The target is a STAS domain-containing protein: MRASLQVSTQVGPGQAVLRLAGDCDEDTEQSLGESLTKVLAQAPPVLEIDLSGLNFGDSSLLHALLRALRAQESRQGRLVLRGPLSSRVRQLFRQSGTMGVFEDCLEEGGNDGSRRSGTTRSAGGSDVGEVAES

The starting binder is a nanobody, numbered sequentially along its chain: QVQLQESGGGLVQPGGSLRLSCAASGSISEILLAGWYRQTPGNQRELVATIISSGRANYADSLKGRFTISRENAENTVYLQMNSLKPEDTAIYYCKYFITLRSGPVREYWGQGTQVTVSS

In silico complex, binder last:
């Protein structure tokens, strides 16, 4: 039996990135939770969770994202959720009622090394990995 | 073991107000997110409002401005203040919590529902 979810982490100054690829379900909840705990222990000012590689998620995904949000808010850090979301993950957020919770931290247009922020952001940019609008 | 109990529903005239409450009991470490949903016969439950542990609230677009969700952490209770009620607000209202039990995994719990009827 092989893992259906691939989890990778990159930790740098001022930011950590947790990338998820594949399917997030109950079978993967423990390994995702351990990776998340490890990253959160480093208290990154910005935590990005890259969801663009996820094909599927269930309540296990919601639980991890809510833990991450709680942790970042409690220490006044930021959470960024990197899209684009698959249709199944988007439907999960809508059906569970969590889309409104996560939309303030969701970034649909991913860029490698992106300096993007809201609709007014120009292509001119720094190599800051954070995307901030407000 | 967690149980959710909704209260505050009932019959009210158009333009009136109700305050729903949802109290959680049992072994609760932390409520990460709470929400209110409503359901009319033959339809799926639809989101009304959610609130996270920091107190930040989100609302369904069509209901924003008339309904307010709030929480009282000391008593594990979430409220929905419903003002300017209209007949189309008639539904069974359910609360839903995402809860950690001590250091365990997050679990989802639903209340059993409370009827709100807006009619002259």
């Amino acid at each position: 039996m092989r893992a259906s979810l691939q989890v990778s982490t990159q930790v740098g100054p001022g930011q950590a990135v947790l990338r998820l690829a594949g399917d997030c379900d109950e079978d993967t909840e423990q390994s995702l939770g351990e990776s998340l705990t490890k990253v959160l222990a480093q208290a990154p000012p910005v935590l990005e969770i890259d969801l663009s590689g996820l094909n599927f998620g269930d309540s296990s995904l919601l639980h991890a994202l809510l833990r991450a949000l709680r942790a970042q808010e409690s220490r006044q850090g930021r959470l960024v959720l990197r899209g684009p979301l698959s249709s199944r993950v988007r439907q999960l957020f809508r059906q569970s009622g969590t889309m409104g919770v996560f939309e303030d931290c969701l970034e649909e247009g991913g860029n490698d090394g992106s300096r993007r922020s809201g609709t007014t952001r120009s292509a001119g940019g720094s190599d800051v990995g954070e995307v901030a609008e407000s | 073991q967690v149980q959710l109990q909704e209260s505050g529903g009932g019959l009210v005239q158009p333009g009136g107000s109700l305050r729903l409450s949802c109290a959680a009991s049992g072994s609760i470490s932390e409520i990460l997110l709470a929400g209110w949903y409503r359901q009319t016969p033959g339809n799926q439950r639809e989101l009304v409002a959610t609130i996270i542990s920091s107190g930040r609230a989100n609302y369904a677009d069509s209901l924003k401005g008339r309904f307010t969700i709030s929480r009282e952490n000391a008593e594990n209770t979430v409220y929905l203040q419903m003002n300017s009620l209209k007949p189309e607000d008639t539904a069974i209202y359910y609360c839903k919590y995402f809860i950690t039990l001590r250091s365990g995994p997050v679990r989802e719990y639903w209340g059993q529902g409370t009827q709100v009827t807006v009619s002259s």

Every structure and change in binding described here comes from computational prediction, not from a lab measurement.

Problem: What do S54T in CDR2 and R107F and E108D in CDR3 do to the starting design?

Solution: They are predicted to be neutral, so the starting design remains the current lead. Thr54 keeps serine's hydroxyl and its hydrogen bond to target Glu73, and also meets target Arg70. Phe107 and Asp108 make no lasting contact, and packing elsewhere is both gained and lost.

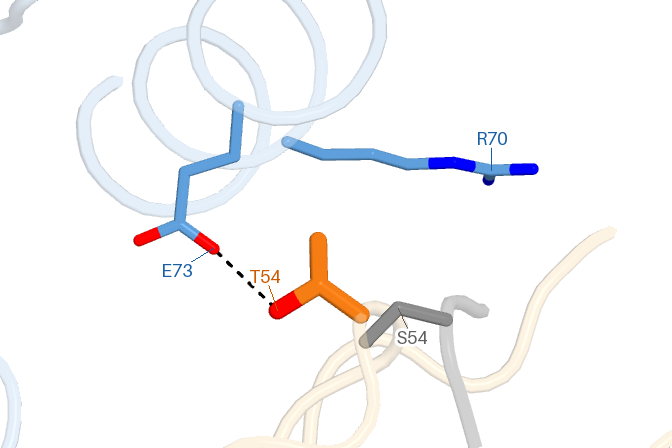
S54T beside target Arg70 and Glu73, with the old side chain gray, the new one orange and target residues blue. Only one of the repeated predictions is pictured each time, with dashes for its possible hydrogen bonds; the text follows the consensus of the predictions, so the two can differ.

Problem: How does a design with S54F, F98E and R107Q fare?

Solution: It is expected to be a far weaker binder and is dropped. The binder's Phe98 rests against Leu62, His63 and Leu66 on a target helix, where burying a charged glutamate is probably costly. No reliable complex emerges, however, and Phe54 also removes a hydrogen-bonding hydroxyl.

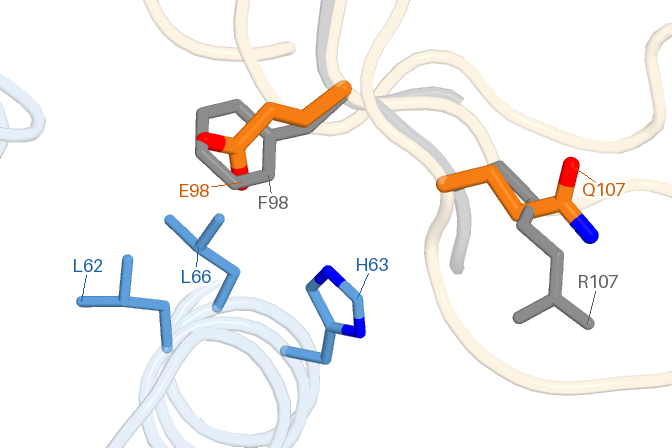
F98E and R107Q laid onto the earlier pose, near target Leu62, His63 and Leu66.

Problem: What about S54D with V106M?

Solution: The pair is predicted to weaken binding and is set aside. Met106 keeps valine's contact with target His63 and adds a backbone hydrogen bond to it. Asp54, though, trades a hydrogen bond to target Glu73 for two neighboring negative charges, making repulsion the likely problem.

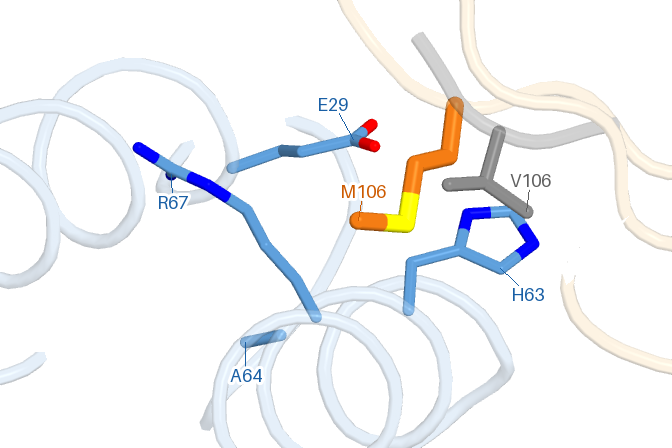
V106M with target Glu29, His63, Ala64 and Arg67.

Problem: What comes of the conservative replacements L33V, V106L and R107K?

Solution: They are predicted to be tolerated, without displacing the current lead. In CDR1, Val33 meets target Leu66 as leucine does. The binder shifts, and Leu106 leaves target His63 for Leu62 and a backbone hydrogen bond to Ser59, apparently an even exchange. Position 107 still has no steady partner.

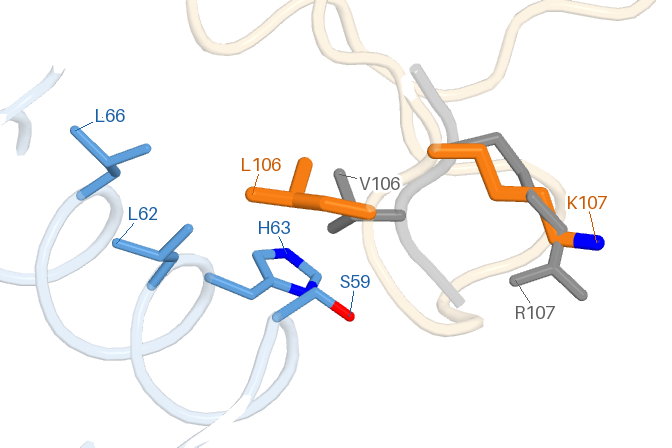
V106L and R107K near target Ser59, Leu62 and His63, with the old binder laid onto the new pose.

Problem: How does the binder respond to L32R, L33H and S54T?

Solution: The combination is predicted to be highly damaging and is discarded. Both original leucines cover target Leu66, and Leu32 also lies against target Arg70. With no dependable structure, we can only infer that polar replacements spoil this hydrophobic cover, or that Arg32 repels Arg70.

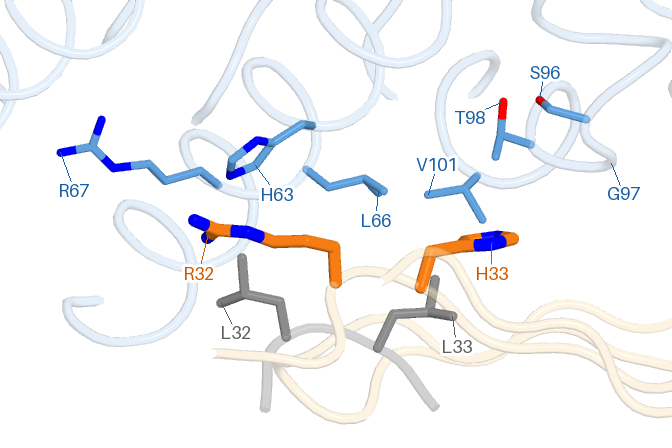
L32R and L33H among target residues including His63, Leu66, Arg67 and Val101.

Problem: What does K96T, at the base of CDR3, do alone?

Solution: It is predicted to weaken binding sharply, so lysine stays. The binder's Lys96 only grazes the target's Ser96, yet the threonine design cannot be placed reliably. The contacts do not explain so large an effect.

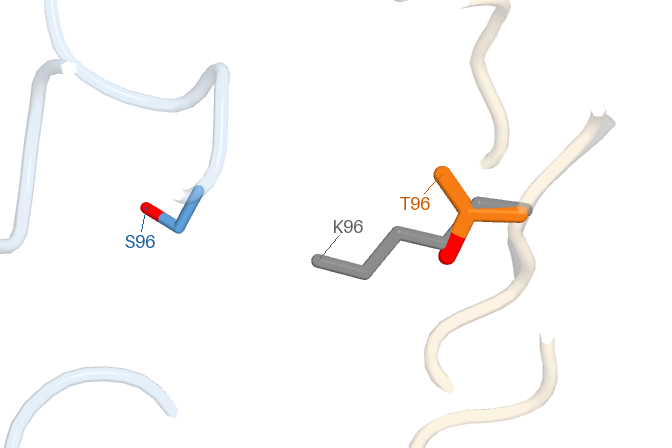
The binder's K96T beside the target's Ser96.

Problem: What happens with E30R, L33P and F98Y together?

Solution: This design is expected to be a much weaker binder and goes no further. Its binding mode is uncertain, and each replacement is suspect. Arg30 reverses the charge that forms a salt bridge with target Arg70, Pro33 may distort CDR1, and Tyr98 brings a hydroxyl toward target Leu62 and Leu66.

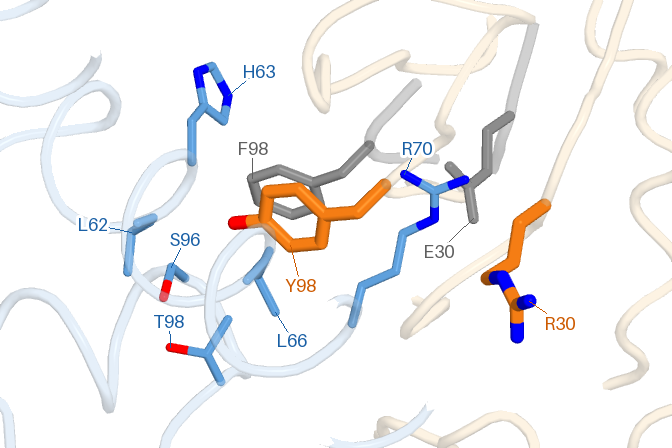
F98Y and E30R with target Leu62, His63, Leu66 and Arg70.

Problem: Do I52L and F98L change the picture?

Solution: They are predicted to be neutral, and the current lead stands. Leu52 preserves isoleucine's contact with target Val101. In a shifted pose, the smaller Leu98 reaches target Leu62 but no longer His63 or Leu66. A new hydrogen bond from binder Thr50 to the backbone of target Gly97 may compensate.

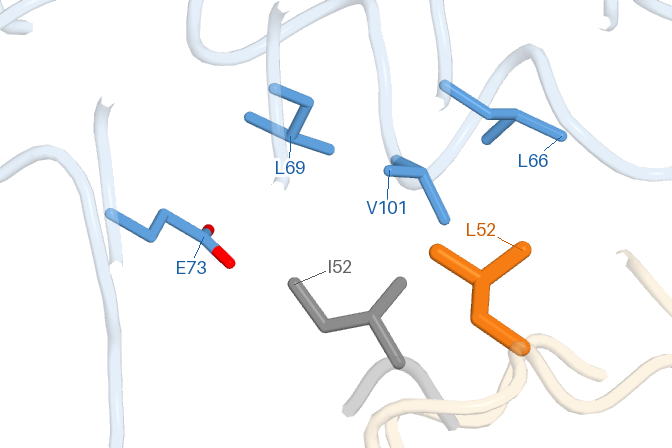
I52L with target Leu66, Leu69, Glu73 and Val101.

Problem: What is the effect of L33A with S54R?

Solution: The pair is predicted to be strongly deleterious and is rejected. Ala33 loses leucine's contact with target Leu66, presumably being too short, while Arg54 leans on target Glu73 without serine's hydrogen bond. The binder moves, and its Phe98 comes away from target Leu62.

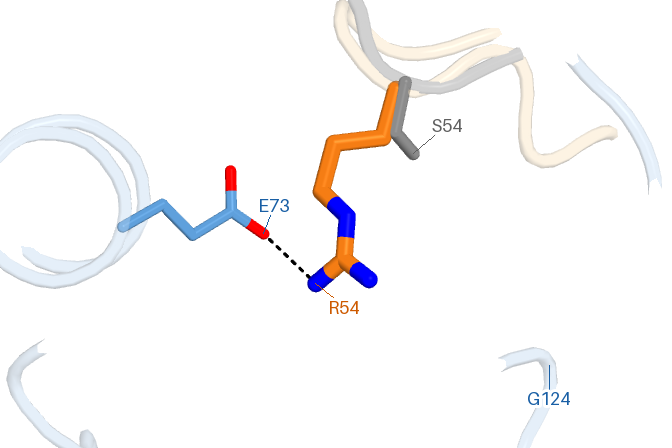
S54R near target Glu73 and Gly124, with the old binder laid onto the new pose.

Problem: How does the aromatic replacement K96Y fare?

Solution: It is predicted to weaken binding greatly and is not kept. No trustworthy complex is modelled, and lysine's faint contact with target Ser96 offers little explanation. Since threonine also fares badly, Lys96 may help to shape CDR3 or supply a useful charge.

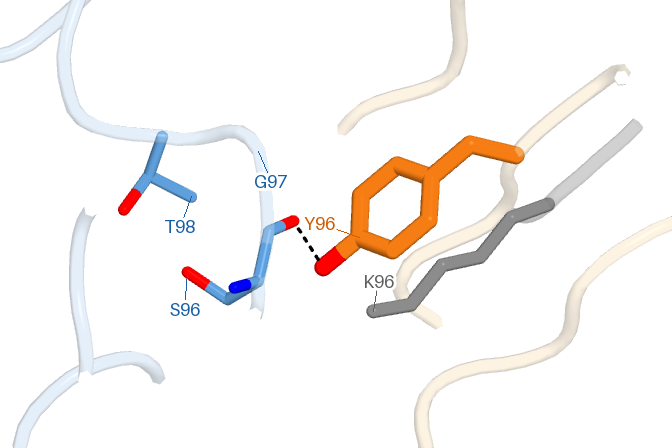
K96Y beside target Ser96, Gly97 and Thr98.

Problem: What if F98L comes with E108R?

Solution: The result is expected to be a far weaker binder, leaving the current lead in place. Glu108 sits loosely by target Ser59 and His63, whereas Arg108 forms a salt bridge with Glu133 near the target's C-terminus. Leu98 again holds only target Leu62, and binder Leu32 and Leu33 both leave target Leu66 as the pose changes. F98L is tolerated alongside I52L, which casts suspicion on Arg108 or this particular pairing.

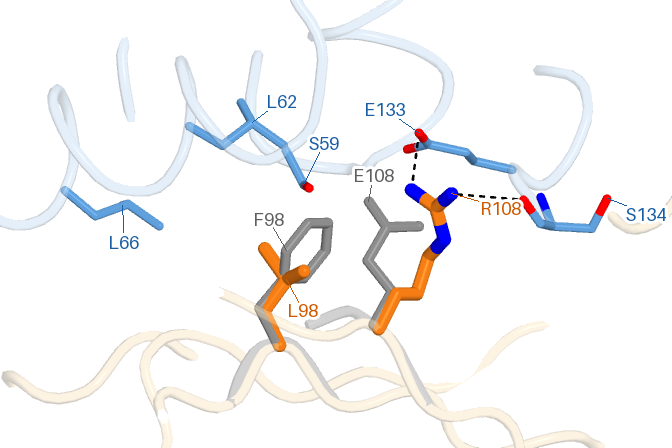
F98L and E108R near target Ser59, Leu62, Leu66 and Glu133, with the old binder laid onto the new pose.

Problem: What do L32Y, A57T and V106I, one in each CDR, bring?

Solution: They are predicted to strengthen binding, and this design becomes the current lead. Tyr32 keeps leucine's contacts with target Leu66 and Arg70 and extends to Arg67. Ile106 stays against target His63 and adds a backbone hydrogen bond to it, while position 57 remains out of contact. Broader coverage of the helix plausibly helps, though no single replacement can take the credit.

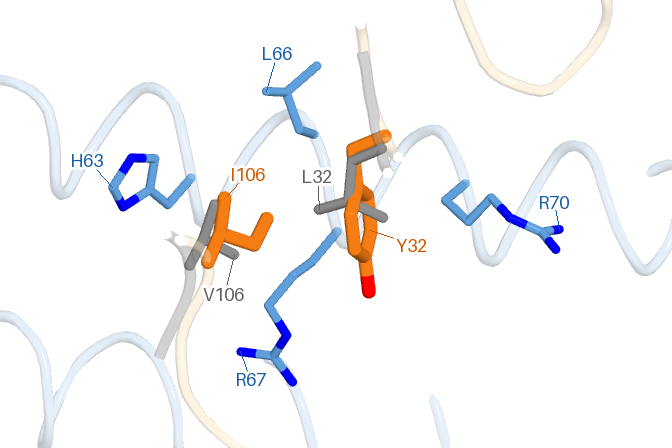
L32Y and V106I with target His63, Leu66, Arg67 and Arg70.

Problem: How does this new lead take L33T, S53H and N58L?

Solution: The set is predicted to be very damaging and is abandoned. In the current lead, Leu33 touches target Leu66 and Val101, Ser53 skims target Arg70, and Asn58 lies over target Gly100. Polar threonine may suit that hydrophobic patch poorly, but without a credible complex the cause stays open.

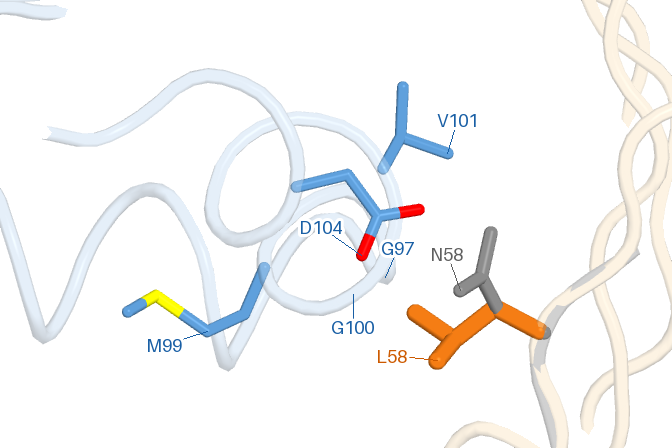
N58L laid onto the earlier pose, near target Gly100, Val101 and Asp104.

Problem: What follows from R56K and N58Y in CDR2?

Solution: The pair is predicted to be beneficial, and both join the current lead. Lys56 keeps arginine's salt bridge to target Asp104 but gives up the one to Glu73. Where asparagine meets only target Gly100, Tyr58 spreads across Gly100, Val101 and Asp104 and hydrogen bonds to the aspartate. Glycine's lack of a side chain probably leaves room for a flat ring, although neither replacement is tested alone.

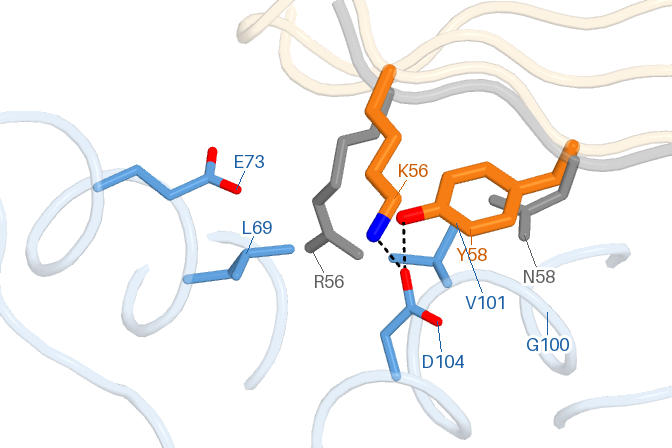
N58Y and R56K with target Glu73, Gly100, Val101 and Asp104.

Problem: What does Y32K do by itself?

Solution: It is predicted to weaken binding severely, so tyrosine is retained. The ring lies along target Leu66, Arg67 and Arg70, while lysine only brushes the helix. The pose shifts, costing binder Glu30 and framework Tyr37 some packing. A flexible, positive side chain seems a poor match for a surface already bearing arginines.

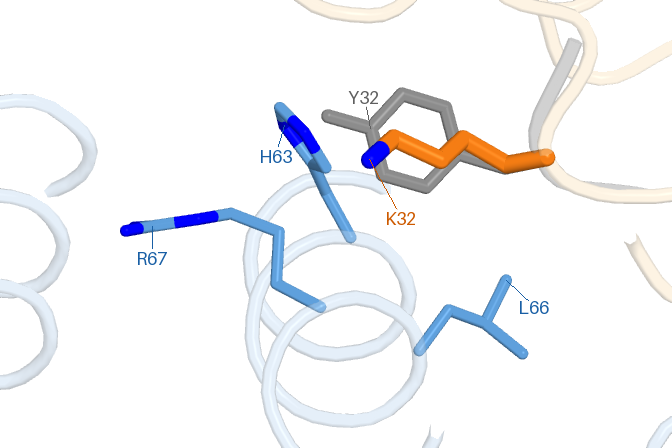
Y32K near target His63, Leu66 and Arg67, with the old binder laid onto the new pose.

Problem: How about S54R combined with Y58T?

Solution: This design is expected to be a much weaker binder and is passed over. Arg54 gains a salt bridge to target Glu73, but Thr58 scarcely reaches target Gly100 and Val101 and loses Asp104. Binder Tyr32 and Tyr37 also shed contacts as the pose moves. The new charge pair apparently cannot offset the lost packing.

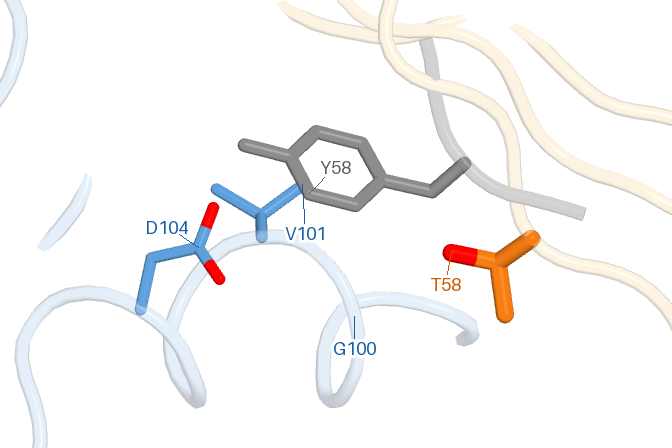
Y58T with target Gly100, Val101 and Asp104.

Problem: What happens with F98W in CDR3?

Solution: It is predicted to be advantageous and enters the current lead. Trp98 keeps phenylalanine's contacts with target Leu62, His63 and Leu66 and also reaches the target's Thr98. As the binder resettles, its Leu33 gains contact with target Leu66 and its Glu108 loses a hydrogen bond to target Ser59. The gain belongs to this lone replacement, probably because the larger ring fills the site better.

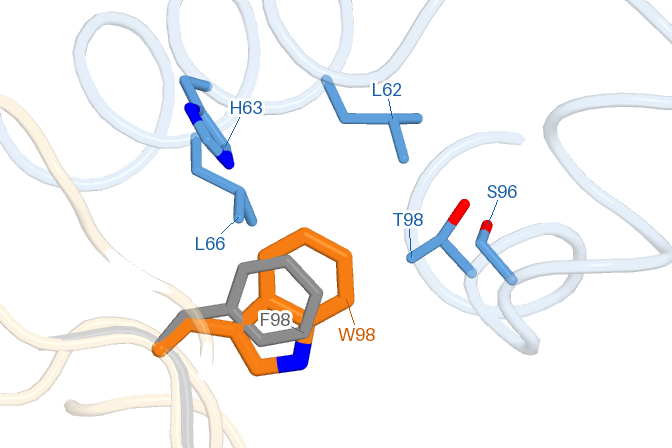
F98W near target Leu62, His63, Leu66 and Thr98, with the old binder laid onto the new pose.

Problem: What does the added charge of T57E do?

Solution: It is predicted to be neutral, and Thr57 stays. Although the pose shifts, neither side chain engages the target steadily, which likely explains the indifference.

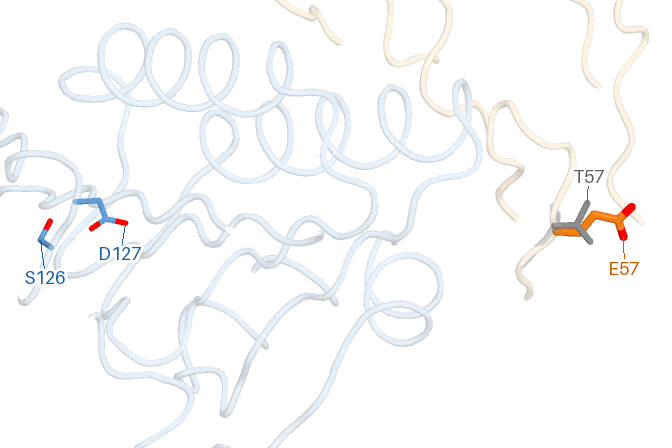
T57E with target Ser126 and Asp127.

The best design carries L32Y, R56K, A57T, N58Y, F98W and V106I, and is expected to be a far stronger binder than the start, with a confidently modelled interface: QVQLQESGGGLVQPGGSLRLSCAASGSISEIYLAGWYRQTPGNQRELVATIISSGKTYYADSLKGRFTISRENAENTVYLQMNSLKPEDTAIYYCKYWITLRSGPIREYWGQGTQVTVSS

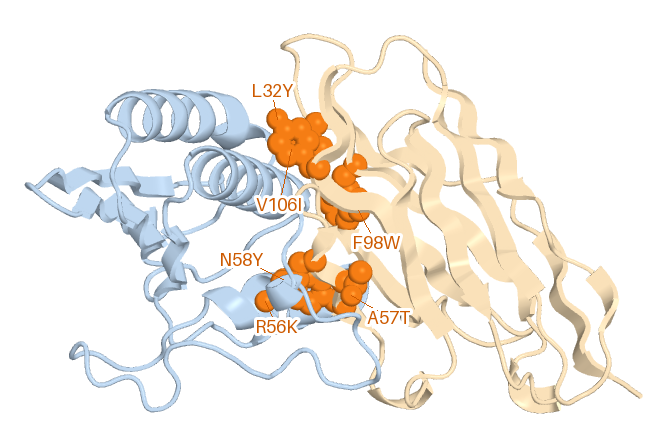
The final complex, with the target pale blue, the binder pale orange and side chains that differ from the start as orange spheres.

Against this target, the predictions favor broad aromatic side chains at three binder positions: Tyr32 along target Leu66, Arg67 and Arg70; Trp98 against target Leu62, His63, Leu66 and Thr98; and Tyr58 over target Gly100, Val101 and Asp104. Around them, they favor aliphatic residues such as leucine, isoleucine or valine at 33, 52 and 106, while framework Tyr37 and Leu47 cover the area around target Gly97. The preferred polar partners are Glu30 for target Arg70, a small hydroxyl side chain at 54 for target Glu73, and a positive residue at 56 for target Asp104.

The predictions disfavor a positive charge at binder position 32 and the loss of Lys96, however slight its contact looks. Evidence from combined replacements also argues against alanine, proline or polar residues at 33, acids at 54 or 98, bulky residues at 54, and charge reversal at 30 or 108. Positions 57 and 107 appear freer to vary.